Side-chain substitutions in a minibinder against bacterial flavodoxin

The starting design was a 74-residue minibinder that sat against a helix and several neighbouring loops of bacterial flavodoxin.

Target sequence: MKILIAYYSHSANTKKLAEIIAKVLKSEFQNVKIDFFYTEPEKPYSSNYNKVLEESKRDIKNNHKPKLKNNIASIDDYDVIFIGSPNWWNTMASPVGSFISSFDFSNKIIMPFCTHGGGGAGIIRTDIEKLTKSKQVGKILSVYGNTSSINNSESEIEKWIKNIKINVK

Starting binder: MSVTVFFSIFDDEVAEKVVSELKSLFSPEDLTAELVSFDKVVIGDIYGFRVDFKDQKRVEDVLRKYGQEPMYFG

A model of the two together, with the target as the first chain:
């Protein structure tokens, strides 16, 4: 089984969650191959808090899909694709939208996950389902974006991946 | 745990009323509530009010009274 974990992370919380998801997947499935893809925009979002609020809100309002710094050639070989994002204005961060727009996901199993600062998952799952056009989008994993919540998420992740109908061969 | 409830208001008079009503929900000594942004840019003014999770609904109710949809970032 080959898995892609694609994500955007501004403050490292979503990255840390992606790493714990990979750890749990390796413990639950033998011979799983896991690749990461960080959806890095060519023009980075500002490290200044007020500026990233403006930049992110403008990009989402305009449905902007920023150019990504790096590309993967194909998603065809992956059985399952995990898609991770912080909650940005009730939806996914714009670089994740850029990644989704680059490939045909309609036949892929999609496992959405997010980190948030108290607003929950918003409509991230709905938007991922809409953009990917996949008929196999799992329940979203939503974790509060601090060290304690992320470090304590393993049991929730175990239940989350077991509650999906993954055909492992 | 805390949450920042964001809203965007273009009309300065409406924004002042909303901010005043939100501040009235908390005593001046309550350090869990704050207004975090007053940015007036092309995409509108972005305001944030950070509270304890127990108070999130109270903030949302005020915003919706003024026709403002609560927003979140992070």
């Amino acid at each position: 089984m080959k898995i892609l974990i694609a994500y955007y992370s501004h403050s490292a919380n979503t990255k840390k969650l992606a790493e714990i998801i990979a750890k749990v997947l390796k413990s639950e499935f033998q011979n799983v191959k896991i690749d990461f893809f960080y959806t890095e925009p060519e023009k980075p979002y500002s490290s200044n808090y007020n500026k990233v609020l403006e930049e992110s809100k403008r990009d989402i309002k305009n449905n902007h899909k920023p150019k990504l710094k790096n590309n993967i050639a194909s998603i065809d070989d992956y059985d399952v694709i995990f898609i991770g994002s912080p909650n940005w204005w009730n939806t996914m961060a714009s670089p994740v939208g850029s990644f989704i727009s680059s490939f045909d996901f309609s036949n892929k199993i999609i496992m959405p996950f997010c980190t948030h600062g108290g607003g929950g998952a918003g409509i991230i799952r709905t938007d991922i389902e809409k953009l990917t056009k996949s008929k196999q989008v799992g329940k979203i994993l939503s974790v509060y974006g601090n060290t304690s919540s992320i470090n304590n998420s393993e049991s929730e992740i175990e239940k989350w991946i077991k509650n999906i109908k993954i055909n492992v061969k | 745990m805390s949450v920042t409830v964001f809203f965007s208001i273009f009309d300065d008079e409406v924004a002042e009323k909303v901010v005043s009503e939100l501040k009235s929900l908390f005593s001046p000594e309550d350090l869990t509530a704050e207004l975090v942004s007053f940015d007036k840019v092309v995409i509108g003014d972005i305001y944030g009010f950070r509270v304890d999770f127990k108070d999130q609904k109270r903030v949302e109710d005020v915003l919706r009274k003024y026709g403002q949809e609560p927003m979140y970032f992070g």

The binder's C-terminal loop lay along target N87 to W89, with backbone hydrogen bonds from Y72 and G74. In that loop, M71 rested on target W89, and F73 sat among target V52, L53, S56, W88 and W89. Binder F6 also met L53 and W89, binder I43 and I46 leaned on target K57, and the binder's N-terminus and F53 covered target G118 and Y144. All structures and changes in binding described here were computed, and none was checked by experiment.

Step 1. M71E+G74H made the starting design a far poorer predicted binder. The variant could not be placed reliably on the target. A charge in place of the methionine on target W89, or added bulk beside target N87, could have been responsible.

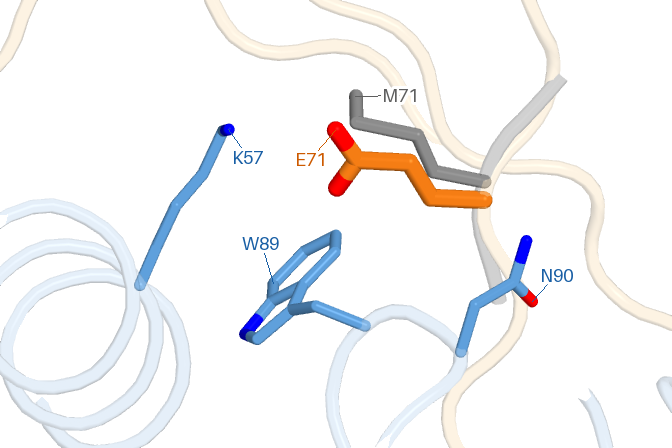
Binder M71E near target K57, W89 and N90, with the old side chain in gray, the new one in orange and target residues in blue. Each close-up shows one of several predicted models, with close polar atoms joined by dashes; the text goes by what most predictions agree on, which may be fewer bonds.

Step 2. With V36F, computed binding went up sharply. The valine, on the binder's second strand, had only grazed target N50, whereas phenylalanine lay against Y49, N50 and L53. The larger ring probably buried a patch of helix that valine could not reach. Nearby, binder D39 and V42 gained backbone hydrogen bonds to target E54 and K61. This became the working design.

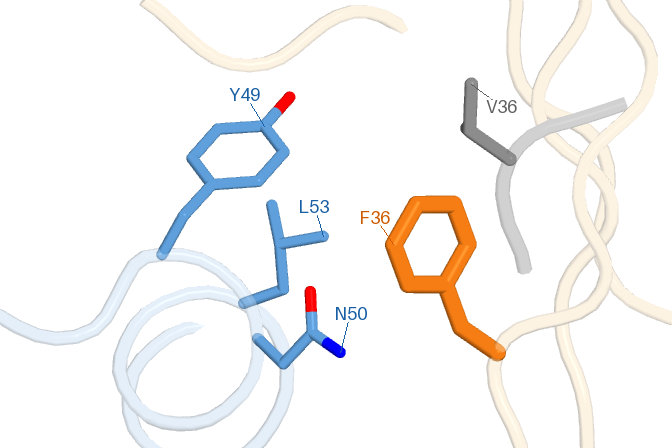
Binder V36F with target Y49, N50 and L53.

Step 3. P70S+M71H had a strongly negative predicted effect. The backbone of P70 had bonded to target N90, and M71 had touched target K57 and W89, but the variant had no dependable pose. The pair may have loosened the loop while making its contact with W89 more polar.

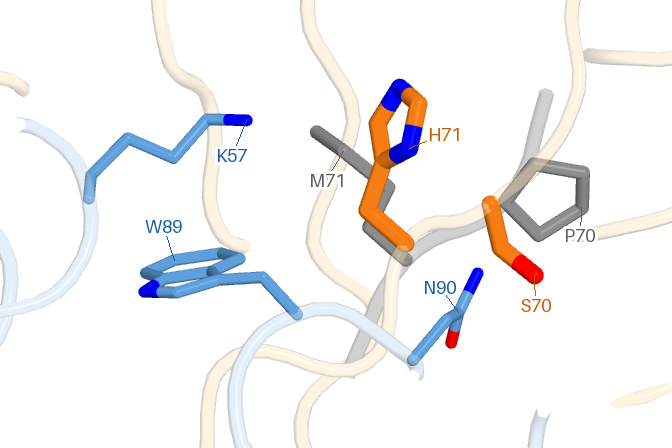
Binder P70S+M71H beside target K57, W89 and N90.

Step 4. After V42D+G74Q, predicted affinity fell. In its loop, D42 formed a salt bridge with target R58, but sat near the like-charged E54 and lost the backbone bond to K61. Q74 kept the bond to target N87 and added others to W88, T115, H116 and G145. Meanwhile binder F36 came away from its helix patch, a loss the new polar contacts apparently did not repay.

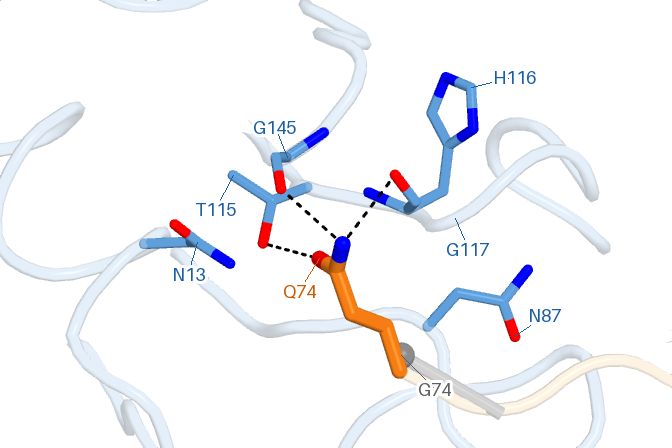
Binder G74Q among target N87, T115, H116 and G145.

Step 5. M71P+G74H sent computed binding far down. No trustworthy complex emerged. Proline would restrict the backbone and remove methionine's reach toward target K57 and W89. However, G74H was also present in step 1, so the histidine could have contributed both times.

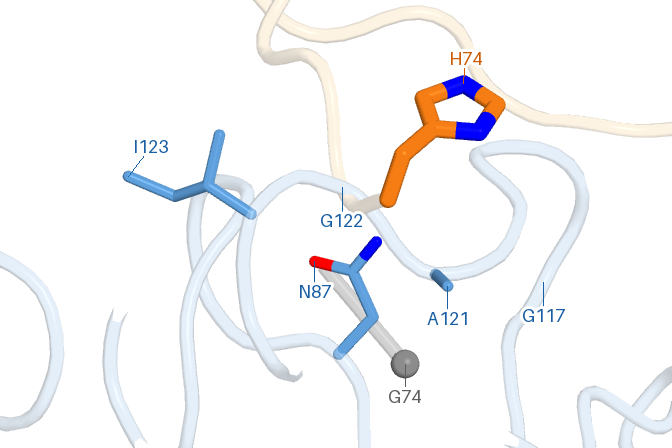
Binder G74H near target N87, G117, A121, G122 and I123.

Step 6. F73V alone gave a much poorer predicted binder. The ring had filled the hydrophobic space between the target helix and W88 and W89, and without it the binder's placement was uncertain. Valine was presumably too short to span that space.

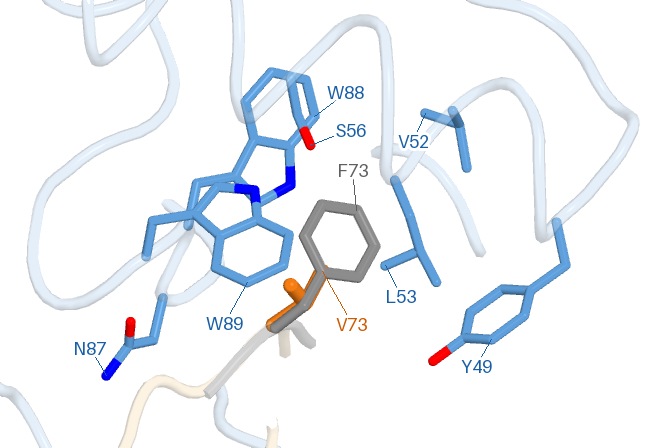
Binder F73V with target V52, L53, S56, W88 and W89.

Step 7. For Q56K, the predicted effect was negative. Both side chains, on the binder's second helix, donated a hydrogen bond to the backbone of target G118, so the local contact did not explain the result. Farther off, binder F36 lost target N50 and L53 as binder F38 shifted toward Y49 and N50, which may have mattered more.

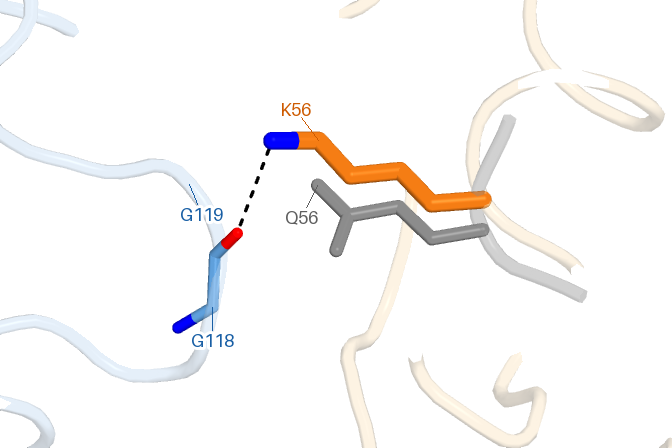
Binder Q56K beside target G118 and G119.

Step 8. D30Q+Q56K raised predicted affinity, and both substitutions joined V36F in the working design. K56 again bonded to target G118, but this time binder F36 held its contacts and Y72 gained a backbone bond to target N90. Comparison with step 7 pointed to D30Q as the helpful change, at least alongside K56. Loop position 30 had no lasting target contact before or after, so its effect was presumably indirect.

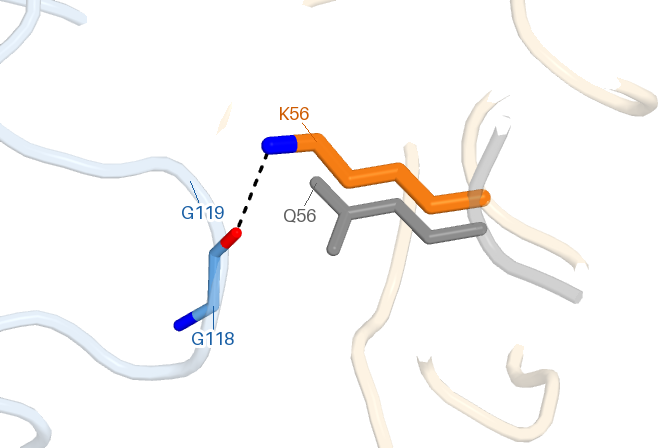
Binder Q56K, one of the paired substitutions, with target G118 and G119.

Step 9. Computed binding went down with F36D+K56S. Aspartate gave up the ring's contacts with target Y49, N50 and L53 and merely brushed E54, while serine no longer reached G118. The first loss fitted the lesson of step 2, although the two costs could not be separated.

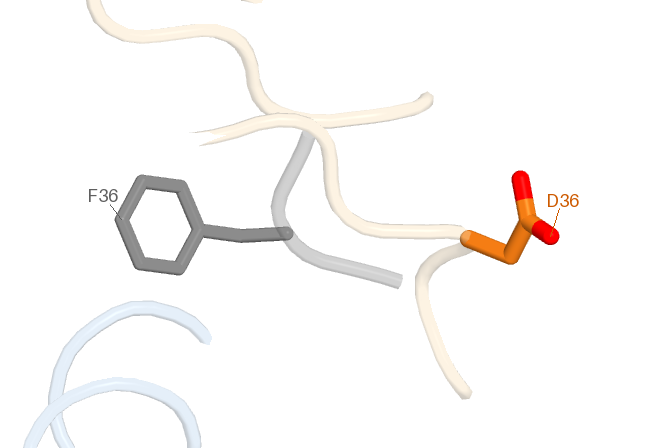
Binder F36D, with no target residue close enough to be drawn.

Step 10. F73L caused a steep fall in predicted affinity. Leucine still touched target L53, W88 and W89, but not V52 or S56. Together with step 6, this suggested that being hydrophobic was not enough here, and that the site favored the size and flat shape of the ring.

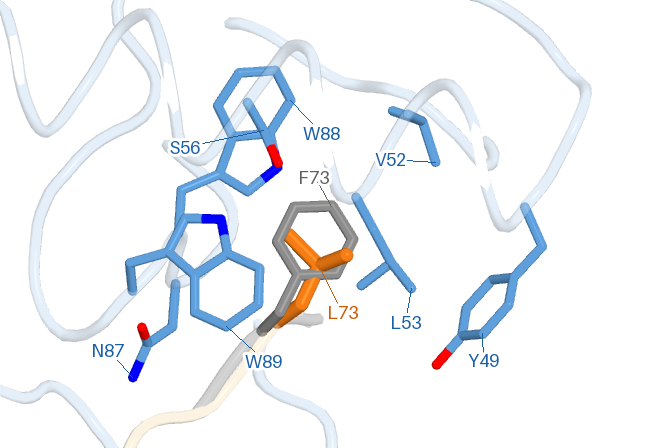
Binder F73L among target V52, L53, S56, W88 and W89.

Step 11. The M71V+F73V variant was a far poorer predicted binder. Two side chains that had rested on target W89 were shortened, and no reliable binding position was found. F73V had done similar damage alone, so this said little about M71V.

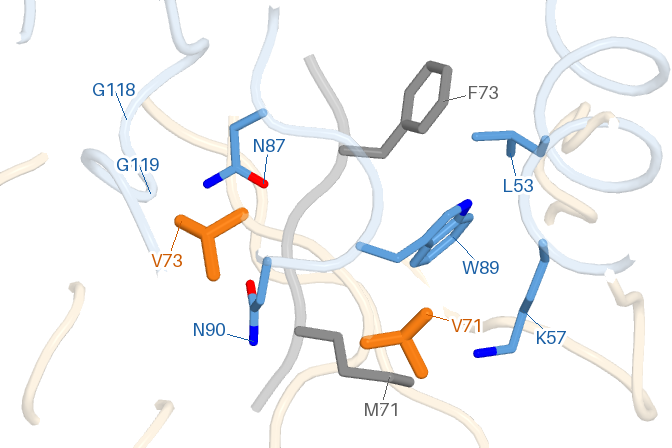
Binder M71V+F73V near target L53, K57, N87, W89 and N90.

Step 12. V42W+I46W lowered computed binding by a wide margin. W42 lay against target R58 and K61 in place of the earlier backbone bond, and W46, on the third strand, met target K57 and W89 as isoleucine had. Binder F36, however, lost its hold on the helix. The bulky indoles may have propped that side of the binder away from the target.

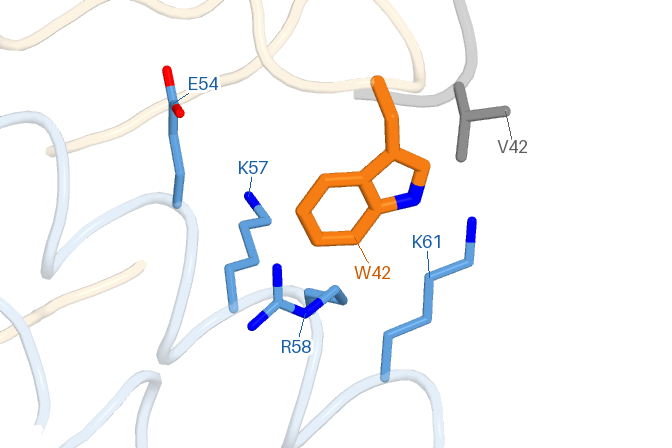
Binder V42W with target E54, K57, R58 and K61.

Step 13. V42D+G74Q, repeated on the newer working design, left predicted affinity about level and was not kept. D42 again paired with target R58 close to E54, and Q74 again bonded around target T115 and H116. Unlike in step 4, the backbone bond to target K61 survived, and binder F36 lost only target N50. That might explain the milder result.

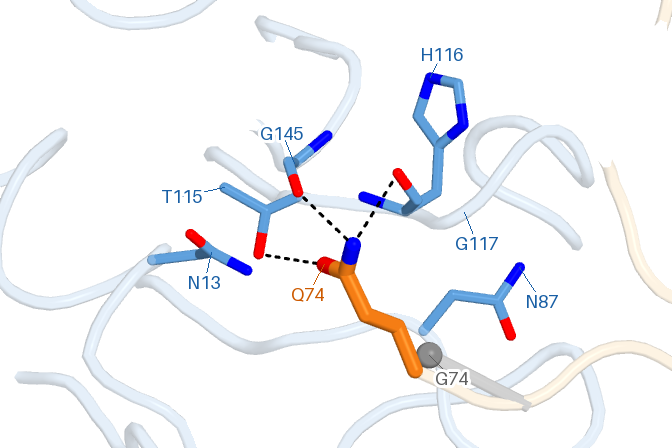
Binder G74Q beside target N87, T115, H116, G117 and G145.

Step 14. The predicted effect of F53S+E69H was negative and large. F53, on the binder's second helix, had covered target G118, and serine did not. Loop position 69 made no lasting contact in either form, while binder F36 lost target N50 and binder P70 lost target N90. Glycine leaves backbone exposed for a ring to lie on, so F53S seemed the likelier cause, though it was not tested alone.

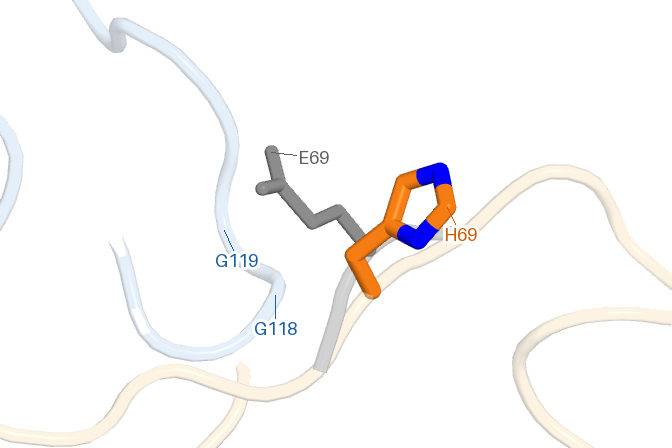
Binder E69H with target G118 and G119.

Step 15. F38K+E69K produced a better predicted binder, and both were kept. In its loop, K38 gave up phenylalanine's contacts with target L53 and E54, and K69 only skimmed target N90. Elsewhere, binder S8 reached target K57, I46 reached target L53, and the F36 backbone bonded to target N50, while binder V42 and F73 lost target K61 and S56, respectively. A small reseating or the added positive charge may have helped, but neither lysine's own contacts explained the gain.

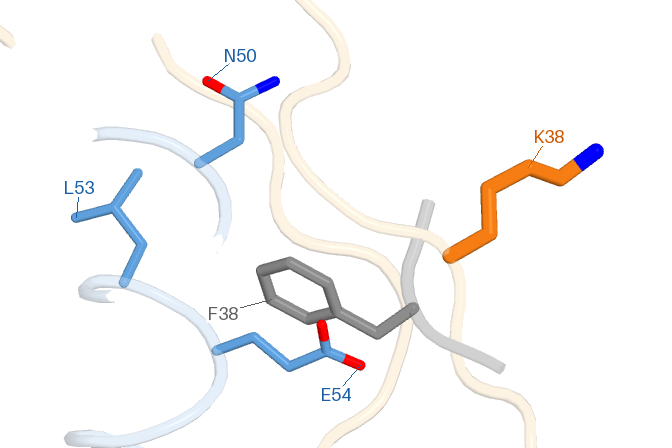
Binder F38K near target N50, L53 and E54.

The best design overall carried D30Q+V36F+F38K+Q56K+E69K, and was a far better predicted binder than the start, with a confidently modelled interface.

Final binder: MSVTVFFSIFDDEVAEKVVSELKSLFSPEQLTAELFSKDKVVIGDIYGFRVDFKDKKRVEDVLRKYGQKPMYFG

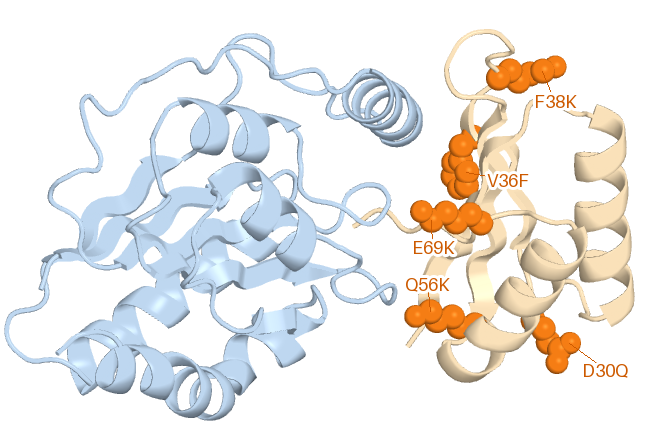
The final complex, with the target in pale blue, the binder in pale orange and side chains that differ from the start as orange spheres.

For this target, the predictions most clearly favored phenylalanine at binder position 73, between the target helix and W88 and W89, and at position 36, against target Y49, N50 and L53. They also favored keeping binder F53 over target G118, and P70, M71 and G74 in the loop that hydrogen-bonded along target N87 to N90, though that evidence came from paired substitutions. Hydrophobic binder residues F6, I43 and I46 completed the packing on the helix, with polar support from binder D39 to target R58 and from binder K56 to target G118.

The predictions argued against smaller aliphatic residues at binder position 73, against placing tryptophans at both 42 and 46, and against extra hydrogen bonds or salt bridges that came at the expense of the F36 packing.